# Mutating a nanobody against a Pseudomonas HPt domain protein

The site on this HPt domain-containing protein from Pseudomonas posed a problem of mixed chemistry. Its helices and loops placed basic, acidic and hydrophobic side chains close together, so a binder had to cover nonpolar surface while compensating for any charges it removed from water.

Target sequence: MRTFDLIRDAVLPDFRERVAEYLVQYESVLLNKNAPDPQLIRDTAHQLRGYLRGLNTTRVLGMAYWEELDRRVVDTWLTPEQ

Starting nanobody (VHH): EVQLQESGGGLVQAGGSLRLSCAASGSLSNVIEMGWYRQAPGKQREVVAVIRGDGREYYVDSVKGRFTISRDNAKNTVYLQMNSLKPEDTAVYYCNVERKGGGFYSEWGKGTLVTVSS

This is the structural model for those sequences.
Amino acid sequence: MRTFDLIRDAVLPDFRERVAEYLVQYESVLLNKNAPDPQLIRDTAHQLRGYLRGLNTTRVLGMAYWEELDRRVVDTWLTPEQ
Amino acid sequence: EVQLQESGGGLVQAGGSLRLSCAASGSLSNVIEMGWYRQAPGKQREVVAVIRGDGREYYVDSVKGRFTISRDNAKNTVYLQMNSLKPEDTAVYYCNVERKGGGFYSEWGKGTLVTVSS
């Protein structure tokens, strides 16, 4: 999905490969079409938010990018569907 | 479950315009976002423009101000208006839809070739 593509594009180039490798654990749950347990989805989405915050505090991910990406995670996996 | 069909690609001179269409058939419930990717020869596929279910739009920096994404919900169709085309825009353009319905679903079109000659 586009959220993960945007994360990979937004981090400093020297960190792209390592960040991409680490993101796989979140992708395996959040992009899974075999309906994972809803609690696992929520827990994994919040863990991803924590990881993005860590990337921001270490300057690997800029403030504006972090704010937009965090909002995308919330909107995509933590907001009730209509 | 959802089938995507792109149209509108072709050959155009630099500075020209094209409008891509992506018609979706089947169920389009719980759409997270729809949009366009492109892949030039020898390069990675990249996001071009997306529109979310609430209407928010995203564009890659290289196309901002030149490309406009729009959606016609009545026709289940997403459009990409491409103006001021450059040879570097030459690529196969793919339509993509992301949806939720128990799990996460991502459907892709077959692609439409856009060639921009100098």
């Amino acid at each position: 999905m586009r959220t993960f593509d945007l994360i990979r594009d937004a981090v400093l180039p020297d960190f792209r490969e390592r960040v991409a490798e680490y993101l796989v654990q979140y992708e395996s749950v959040l992009l899974n079409k075999n309906a994972p347990d809803p609690q696992l989805i929520r827990d994994t989405a919040h863990q991803l938010r924590g990881y993005l915050r860590g990337l921001n505090t270490t300057r690997v991910l800029g403030m504006a990018y972090w704010e937009e990406l965090d909002r995308r995670v919330v909107d995509t996996w933590l907001t009730p569907e209509q | 479950e959802v089938q995507l069909q792109e149209s509108g690609g072709g050959l155009v001179q630099a500075g020209g315009s094209l409008r891509l269409s992506c018609a979706a058939s089947g169920s389009l419930s719980n759409v997270i976002e729809m949009g366009w990717y492109r892949q030039a020869p020898g390069k990675q596929r990249e996001v071009v423009a997306v529109i979310r279910g609430d209407g928010r739009e995203y564009y890659v920096d290289s196309v901002k101000g030149r490309f406009t994404i729009s959606r016609d919900n009545a026709k289940n169709t997403v459009y990409l208006q491409m103006n001021s085309l450059k040879p570097e825009d030459t690529a196969v353009y793919y339509c993509n839809v992301e949806r939720k319905g128990g799990g996460f679903y991502s459907e892709w079109g077959k692609g439409t070739l856009v060639t921009v000659s100098s």

Numbering is sequential along each chain, not by an antibody scheme. All structures and binding outcomes were computed, not measured.

Initially, the binder's Glu33, Arg56, Glu98 and Lys100 formed salt bridges with target Arg72, Asp75, Arg2 and Glu81, respectively. Binder Ile32, Tyr58 and Phe104 rested against target Thr76, Leu6 and Leu31. Each variant was built on and compared with the current lead, the best design up to that point.

## Glycine 102 to leucine

This mutation was predicted to destabilize the complex severely. Gly102, in the binder's CDR3 loop, had only grazed target Ala35, yet leucine left no reliable binding pose. The loop may have needed glycine's small size or backbone freedom.

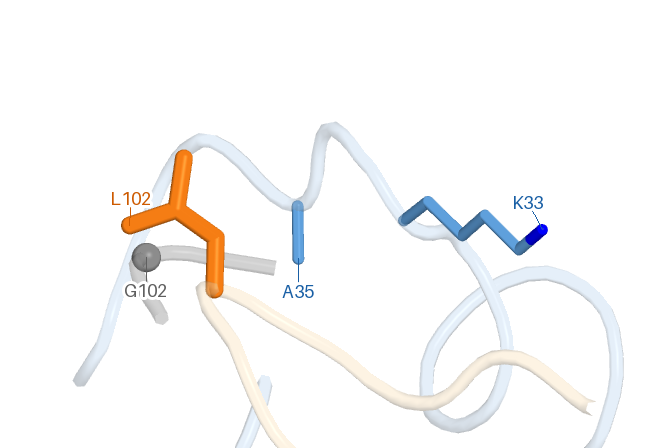
Glycine 102 (gray) to leucine (orange), with target Lys33 and Ala35 in blue. Here and below, any dashes link polar atoms that lie close in one sampled model; the text follows the consensus of the predictions, so the two can differ.

## Arginine 56 to serine

By the model, this variant was far less likely to bind. Arg56 in CDR2 had paired with target Asp75 and lain against target Arg71 despite their like charges. Serine, short and neutral, could presumably do neither, and no dependable pose emerged.

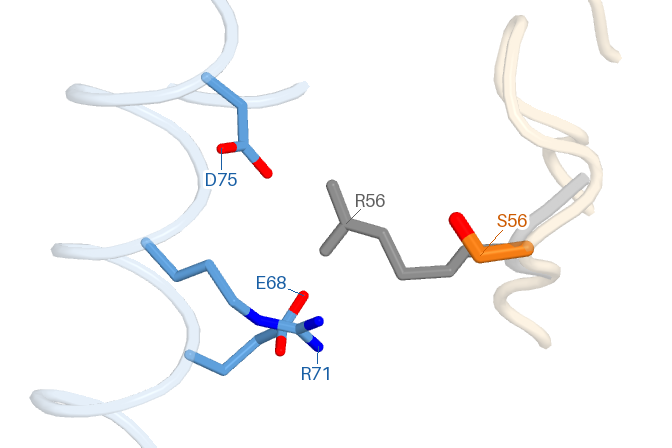
Arginine 56 to serine, overlaid on the earlier pose near target Glu68, Arg71 and Asp75.

## Arginine 99 to glutamine and glycine 101 to arginine

Together these mutations were predicted to stabilize the complex, and the variant became the current lead. Position 99 made no lasting target contact before or after, and position 101 still only brushed target Glu81. The gains lay elsewhere: binder Asn30 hydrogen-bonded to the backbone of target Gln82, while binder Arg52 and Lys100 settled against target Arg72 and Trp77, respectively. The benefit seemed indirect and could not be assigned to either mutation.

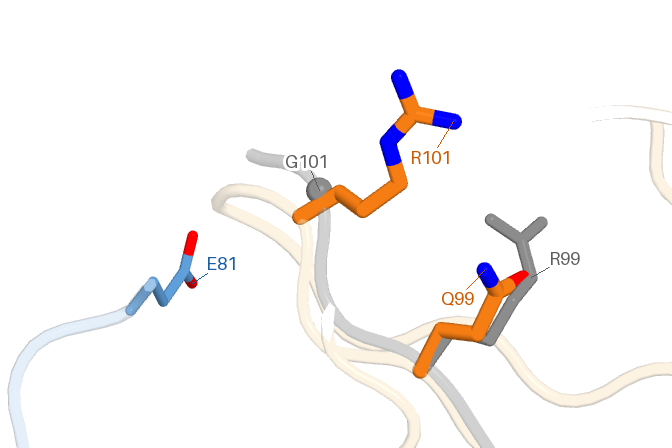
Arginine 99 to glutamine and glycine 101 to arginine, with target Glu81.

## Isoleucine 32 to valine

Valine made binding much less likely in the model. Ile32 in CDR1 had rested on target Thr76, and removing one methylene group left no credible pose, suggesting that this contact depended on a close fit.

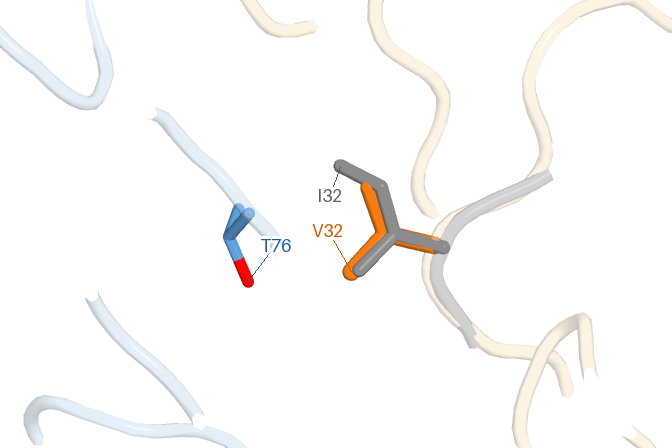
Isoleucine 32 to valine, overlaid on the earlier pose beside target Thr76.

## Serine 29 to phenylalanine

Phenylalanine was predicted to stabilize the complex and was carried forward. Neither side chain steadily touched the target. Binder Lys100 regained a hydrogen bond to the backbone of target Thr76, but Lys100 and Phe104 lost contact with target Trp77, and binder Gly102 lost a backbone hydrogen bond to target Glu81. These mixed shifts did not explain the gain.

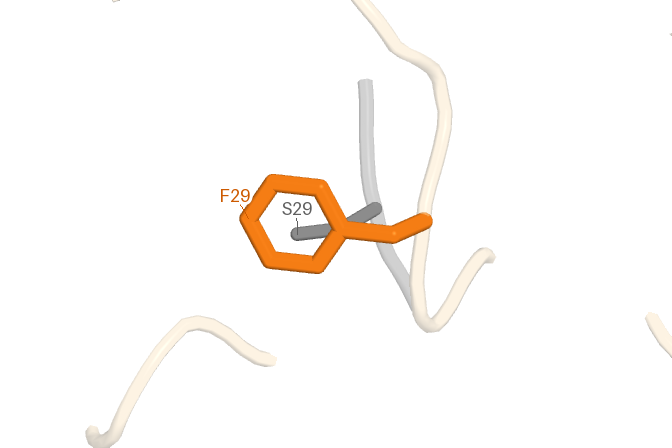
Serine 29 to phenylalanine, with no target residue near enough to draw.

## Glutamate 33 to arginine and glycine 102 to leucine

The model found this pair far less likely to bind and could not place it reliably. Binder Glu33 had formed salt bridges with target Arg2 and Arg72, so arginine probably turned attraction into repulsion. However, leucine 102 had already been damaging alone, leaving the reversal's own cost unknown.

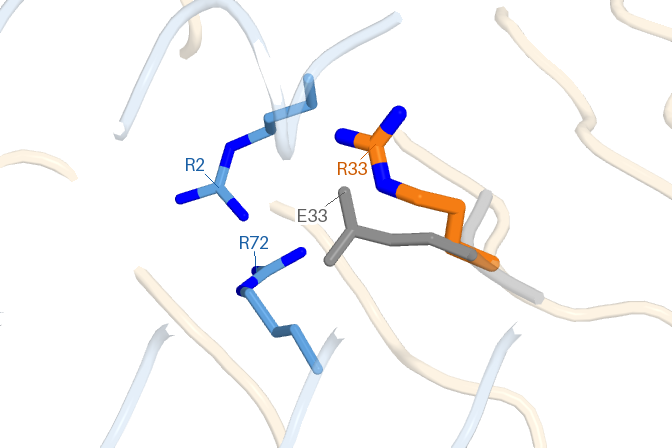
Glutamate 33 to arginine, overlaid on the earlier pose near target Arg2 and Arg72.

## Phenylalanine 104 to asparagine

A large destabilization was predicted, with no trustworthy pose. Binder Phe104 had packed against target Met1 and Leu31 and shared a backbone hydrogen bond with target Asn32. Small, polar asparagine probably could not replace the ring's nonpolar surface.

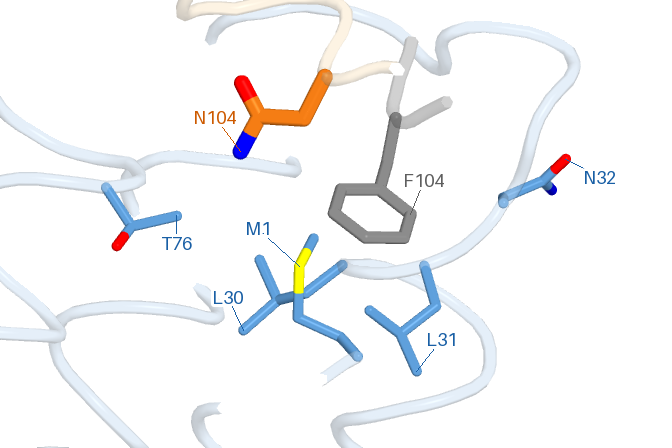
Phenylalanine 104 to asparagine, near target Met1, Leu31 and Asn32.

## Phenylalanine 104 to tryptophan

Tryptophan was predicted to destabilize the complex sharply, again leaving the pose unresolved. Aromatic character alone was therefore insufficient. The larger indole may not have fitted against target Met1 and Leu31 while preserving the backbone bond to target Asn32.

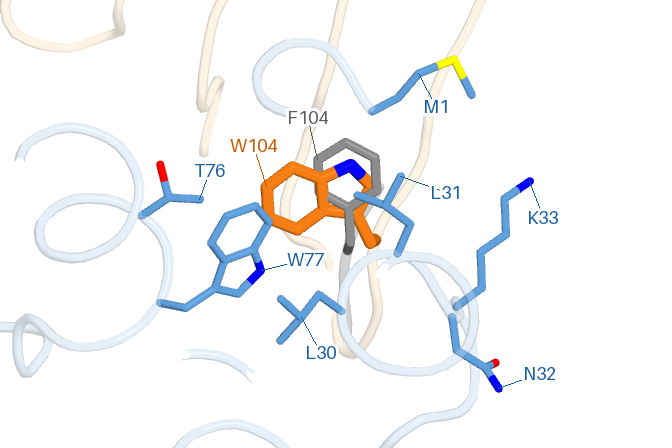
Phenylalanine 104 to tryptophan, near target Met1, Leu31, Asn32 and Trp77.

## Lysine 100 to arginine

This variant was more likely to bind, by the model, and became the current lead. Arginine kept lysine's hydrogen bond to the backbone of target Thr76 and its packing against target Glu81, although the salt bridge was absent from this prediction. It also reached target Trp77, plausibly because a flat guanidinium group packs well against an aromatic ring.

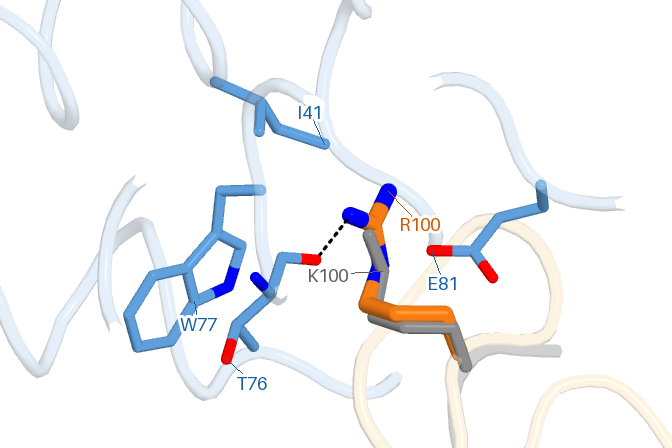
Lysine 100 to arginine, with target Ile41, Thr76, Trp77 and Glu81.

## Asparagine 30 to threonine and valine 50 to serine

The model predicted a more stable complex, and both mutations were kept. Thr30 gave up asparagine's contact with target Glu81, whereas Ser50 lay against target Arg2 as valine had. The binder's framework Tyr37 gained packing against target Arg2 and Asp5 and recovered a hydrogen bond to Asp5. This may have outweighed the contacts lost between binder Arg52 and target Arg72, and between binder Phe104 and target Met1. Neither mutation was tested alone.

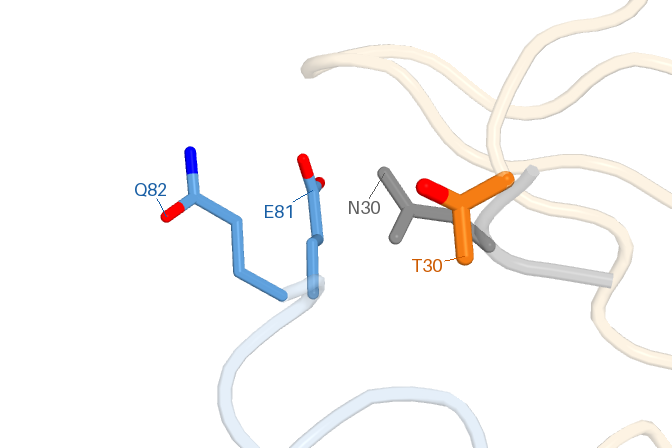
Asparagine 30 to threonine, with target Glu81 and Gln82.

## Arginine 100 to lysine and phenylalanine 104 to tyrosine

This combination was predicted to destabilize the complex strongly. Lys100 retained the salt bridge that Arg100 now made with target Glu81 but lost target Trp77. Tyr104 preserved phenylalanine's contacts, by now target Leu31, Asn32 and Trp77, and added a hydrogen bond to the backbone of target Met1. Elsewhere, binder Arg56 lost its salt bridge to target Asp75, and binder Tyr105 its hydrogen bond to the backbone of target Lys33. The new bond apparently did not compensate.

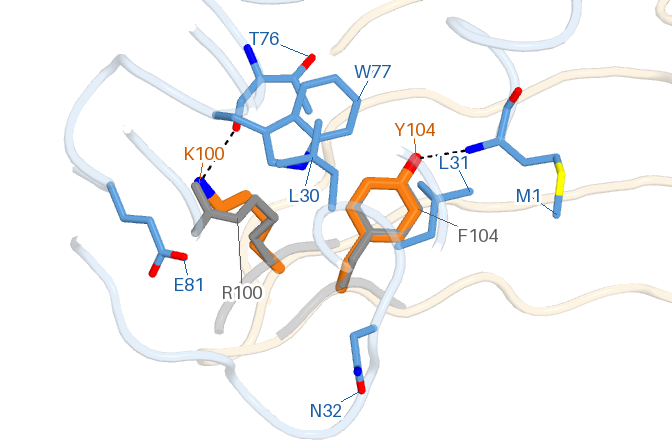
Arginine 100 to lysine and phenylalanine 104 to tyrosine, near target Met1, Leu31, Trp77 and Glu81.

## Arginine 100 to lysine

Alone, this reversion made binding less likely in the model. Lysine still contacted target Thr76 and Glu81 but lost the salt bridge and the packing against target Trp77. Across these comparisons, reaching Trp77 was arginine's consistent advantage. The milder penalty here suggested that tyrosine 104 had added to the preceding loss.

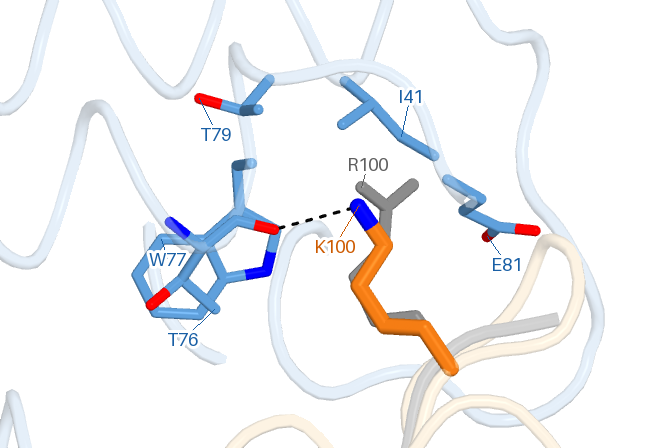
Arginine 100 to lysine, near target Thr76, Trp77 and Glu81.

## Glycine 103 to alanine and phenylalanine 104 to isoleucine

The predicted complex was far less stable. Ala103 packed against target Ala35, which glycine had merely skimmed. Ile104 kept target Trp77 and gained Thr76 but abandoned Leu31 and the backbone bond to Asn32. Binder Ile32 lost its own contact with target Thr76. New hydrogen bonds from binder Arg100 to the target backbone at Trp77 and Thr79 seemingly could not offset this rearrangement.

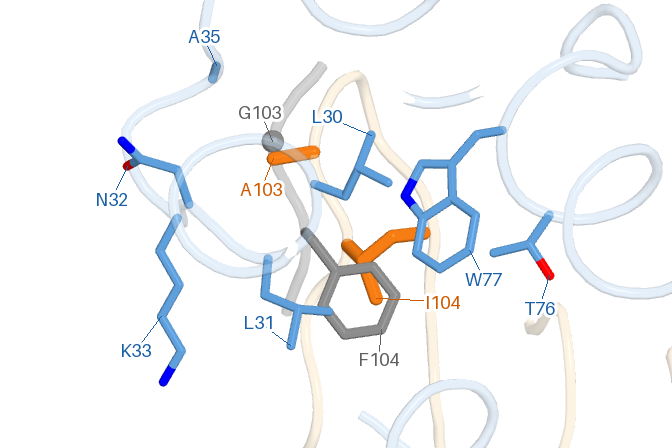
Glycine 103 to alanine and phenylalanine 104 to isoleucine, near target Leu31, Ala35, Thr76 and Trp77.

## Serine 106 to arginine

By the model, binding became much less likely. Ser106 had lightly touched target Met1, whereas Arg106 lay against target Met63 and paired with target Glu67 in a different pose. These contacts thus did not add to the original interface, which perhaps could not accommodate arginine.

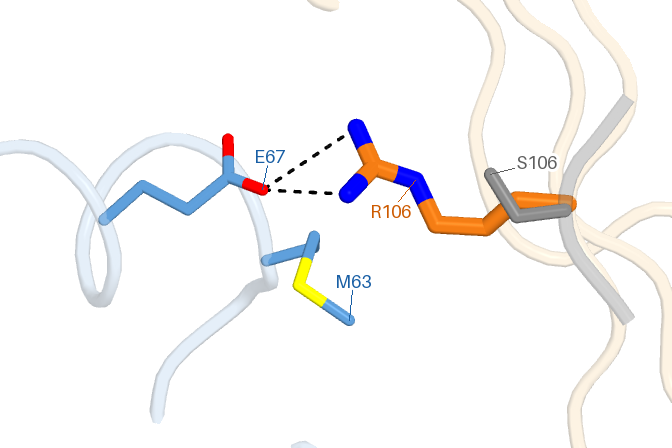
Serine 106 to arginine near target Met63 and Glu67, with the earlier binder overlaid on the new pose.

## Glutamate 33 to tryptophan and phenylalanine 104 to leucine

These mutations were predicted to destabilize the complex greatly, and no convincing pose remained. Tryptophan removed the charge that paired with target Arg2 and Arg72, while leucine removed the ring that met target Leu31 and Trp77. Either loss could have been responsible.

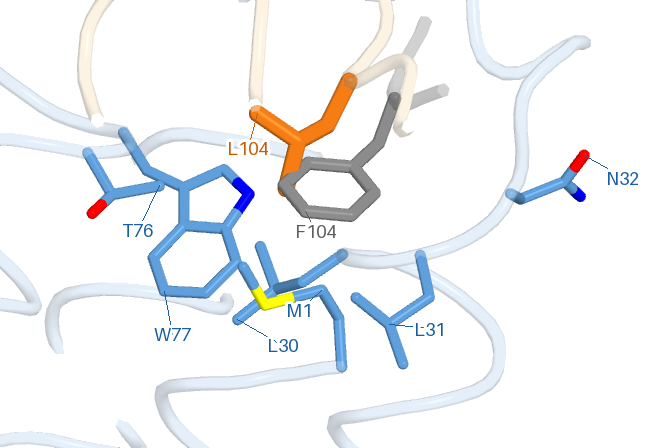
Phenylalanine 104 to leucine, near target Leu31, Asn32 and Trp77.

## Arginine 52 to glycine and tyrosine 58 to aspartate

The model judged this CDR2 variant far less likely to bind. Gly52 removed a like charge near target Arg72 but also a hydrogen bond to target Thr76. Asp58 traded packing against target Leu6 for a salt bridge with target Arg2. Meanwhile, binder Glu33 lost its bridge to Arg2, and binder Tyr37 lost its packing there and its hydrogen bond to target Asp5. The new acid may have competed with existing partners.

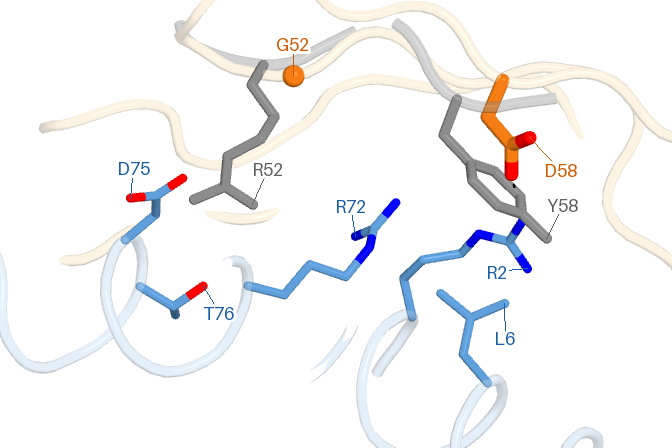
Arginine 52 to glycine and tyrosine 58 to aspartate, near target Arg2, Leu6, Arg72 and Thr76.

## Phenylalanine 104 to asparagine

Repeated on the current lead, this mutation was again predicted to be severely destabilizing, with no reliable pose. The intervening mutations had apparently not relieved the need for a ring against target Leu31 and, now, Trp77.

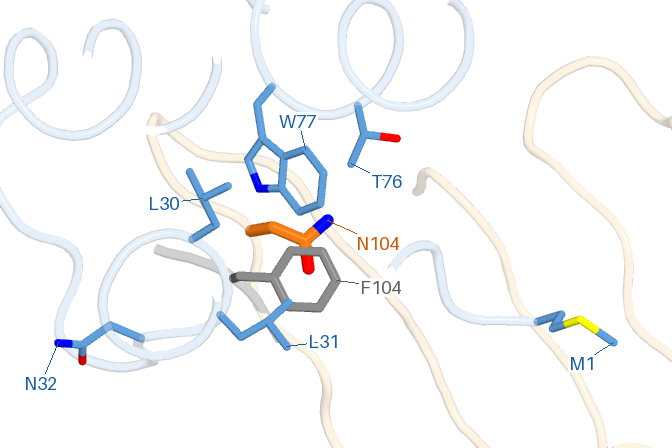
Phenylalanine 104 to asparagine, near target Leu31, Asn32 and Trp77.

## Arginine 100 to tyrosine and glycine 102 to proline

This pair was much less likely to bind, by the model. Tyr100 only grazed target Ile41, Trp77 and Glu81, losing arginine's hydrogen bond and salt bridge. Pro102, which lacks a backbone amide hydrogen, lost glycine's bond to target Glu81 and just brushed target Lys33 and Ala35. Both mutations plausibly loosened CDR3's hold.

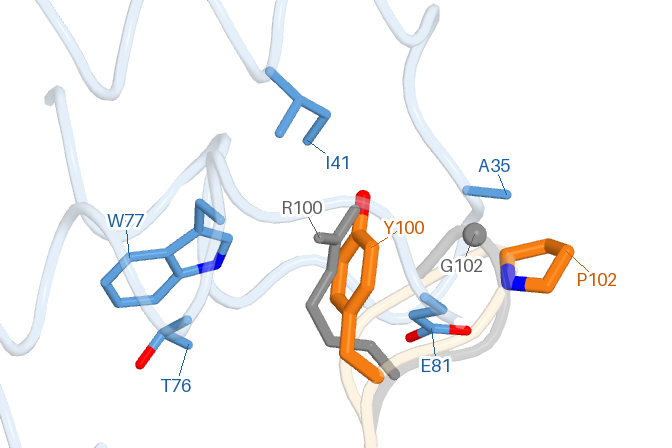
Arginine 100 to tyrosine and glycine 102 to proline, near target Ala35, Ile41, Trp77 and Glu81.

## The resulting design

The best design combined serine 29 to phenylalanine, asparagine 30 to threonine, valine 50 to serine, arginine 99 to glutamine, lysine 100 to arginine and glycine 101 to arginine. The model placed it confidently and found it far more likely to bind than the starting nanobody.

Final sequence: EVQLQESGGGLVQAGGSLRLSCAASGSLFTVIEMGWYRQAPGKQREVVASIRGDGREYYVDSVKGRFTISRDNAKNTVYLQMNSLKPEDTAVYYCNVEQRRGGFYSEWGKGTLVTVSS

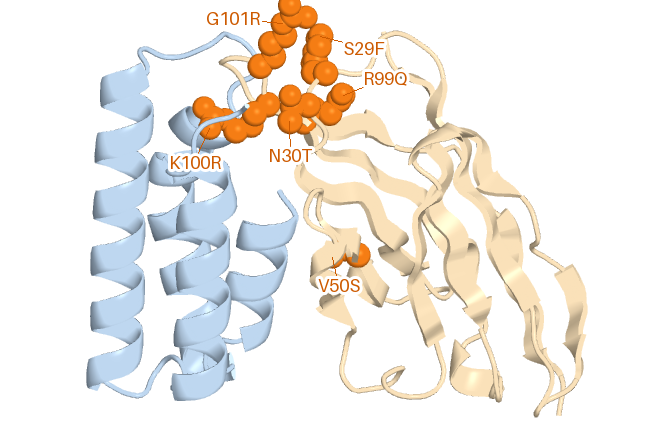
The final complex, with the target pale blue, the binder pale orange and mutated side chains as orange spheres.

## What this target wanted from a binder

The predictions favored complementary charges: binder Glu33 and Glu98 around target Arg2, with Glu33 also reaching target Arg72, and binder Arg56 facing target Asp75. At binder position 100 they preferred arginine, which engaged target Thr76, Trp77 and Glu81 together. Binder Tyr37, Arg52 and Tyr58 supported this network at target Asp5, Thr76 and Leu6.

They also favored closely fitted shapes: binder Ile32 against target Thr76, glycine at binder position 102, and binder Phe104 against target Leu31 and Trp77. Every variant replacing that phenylalanine fared far worse. Apart from Arg100, the retained mutations lay mostly outside the main contacts. The changes to avoid, by the model, were resizing the packed hydrophobic residues, removing paired charges, and adding bulk at binder positions 102 or 106.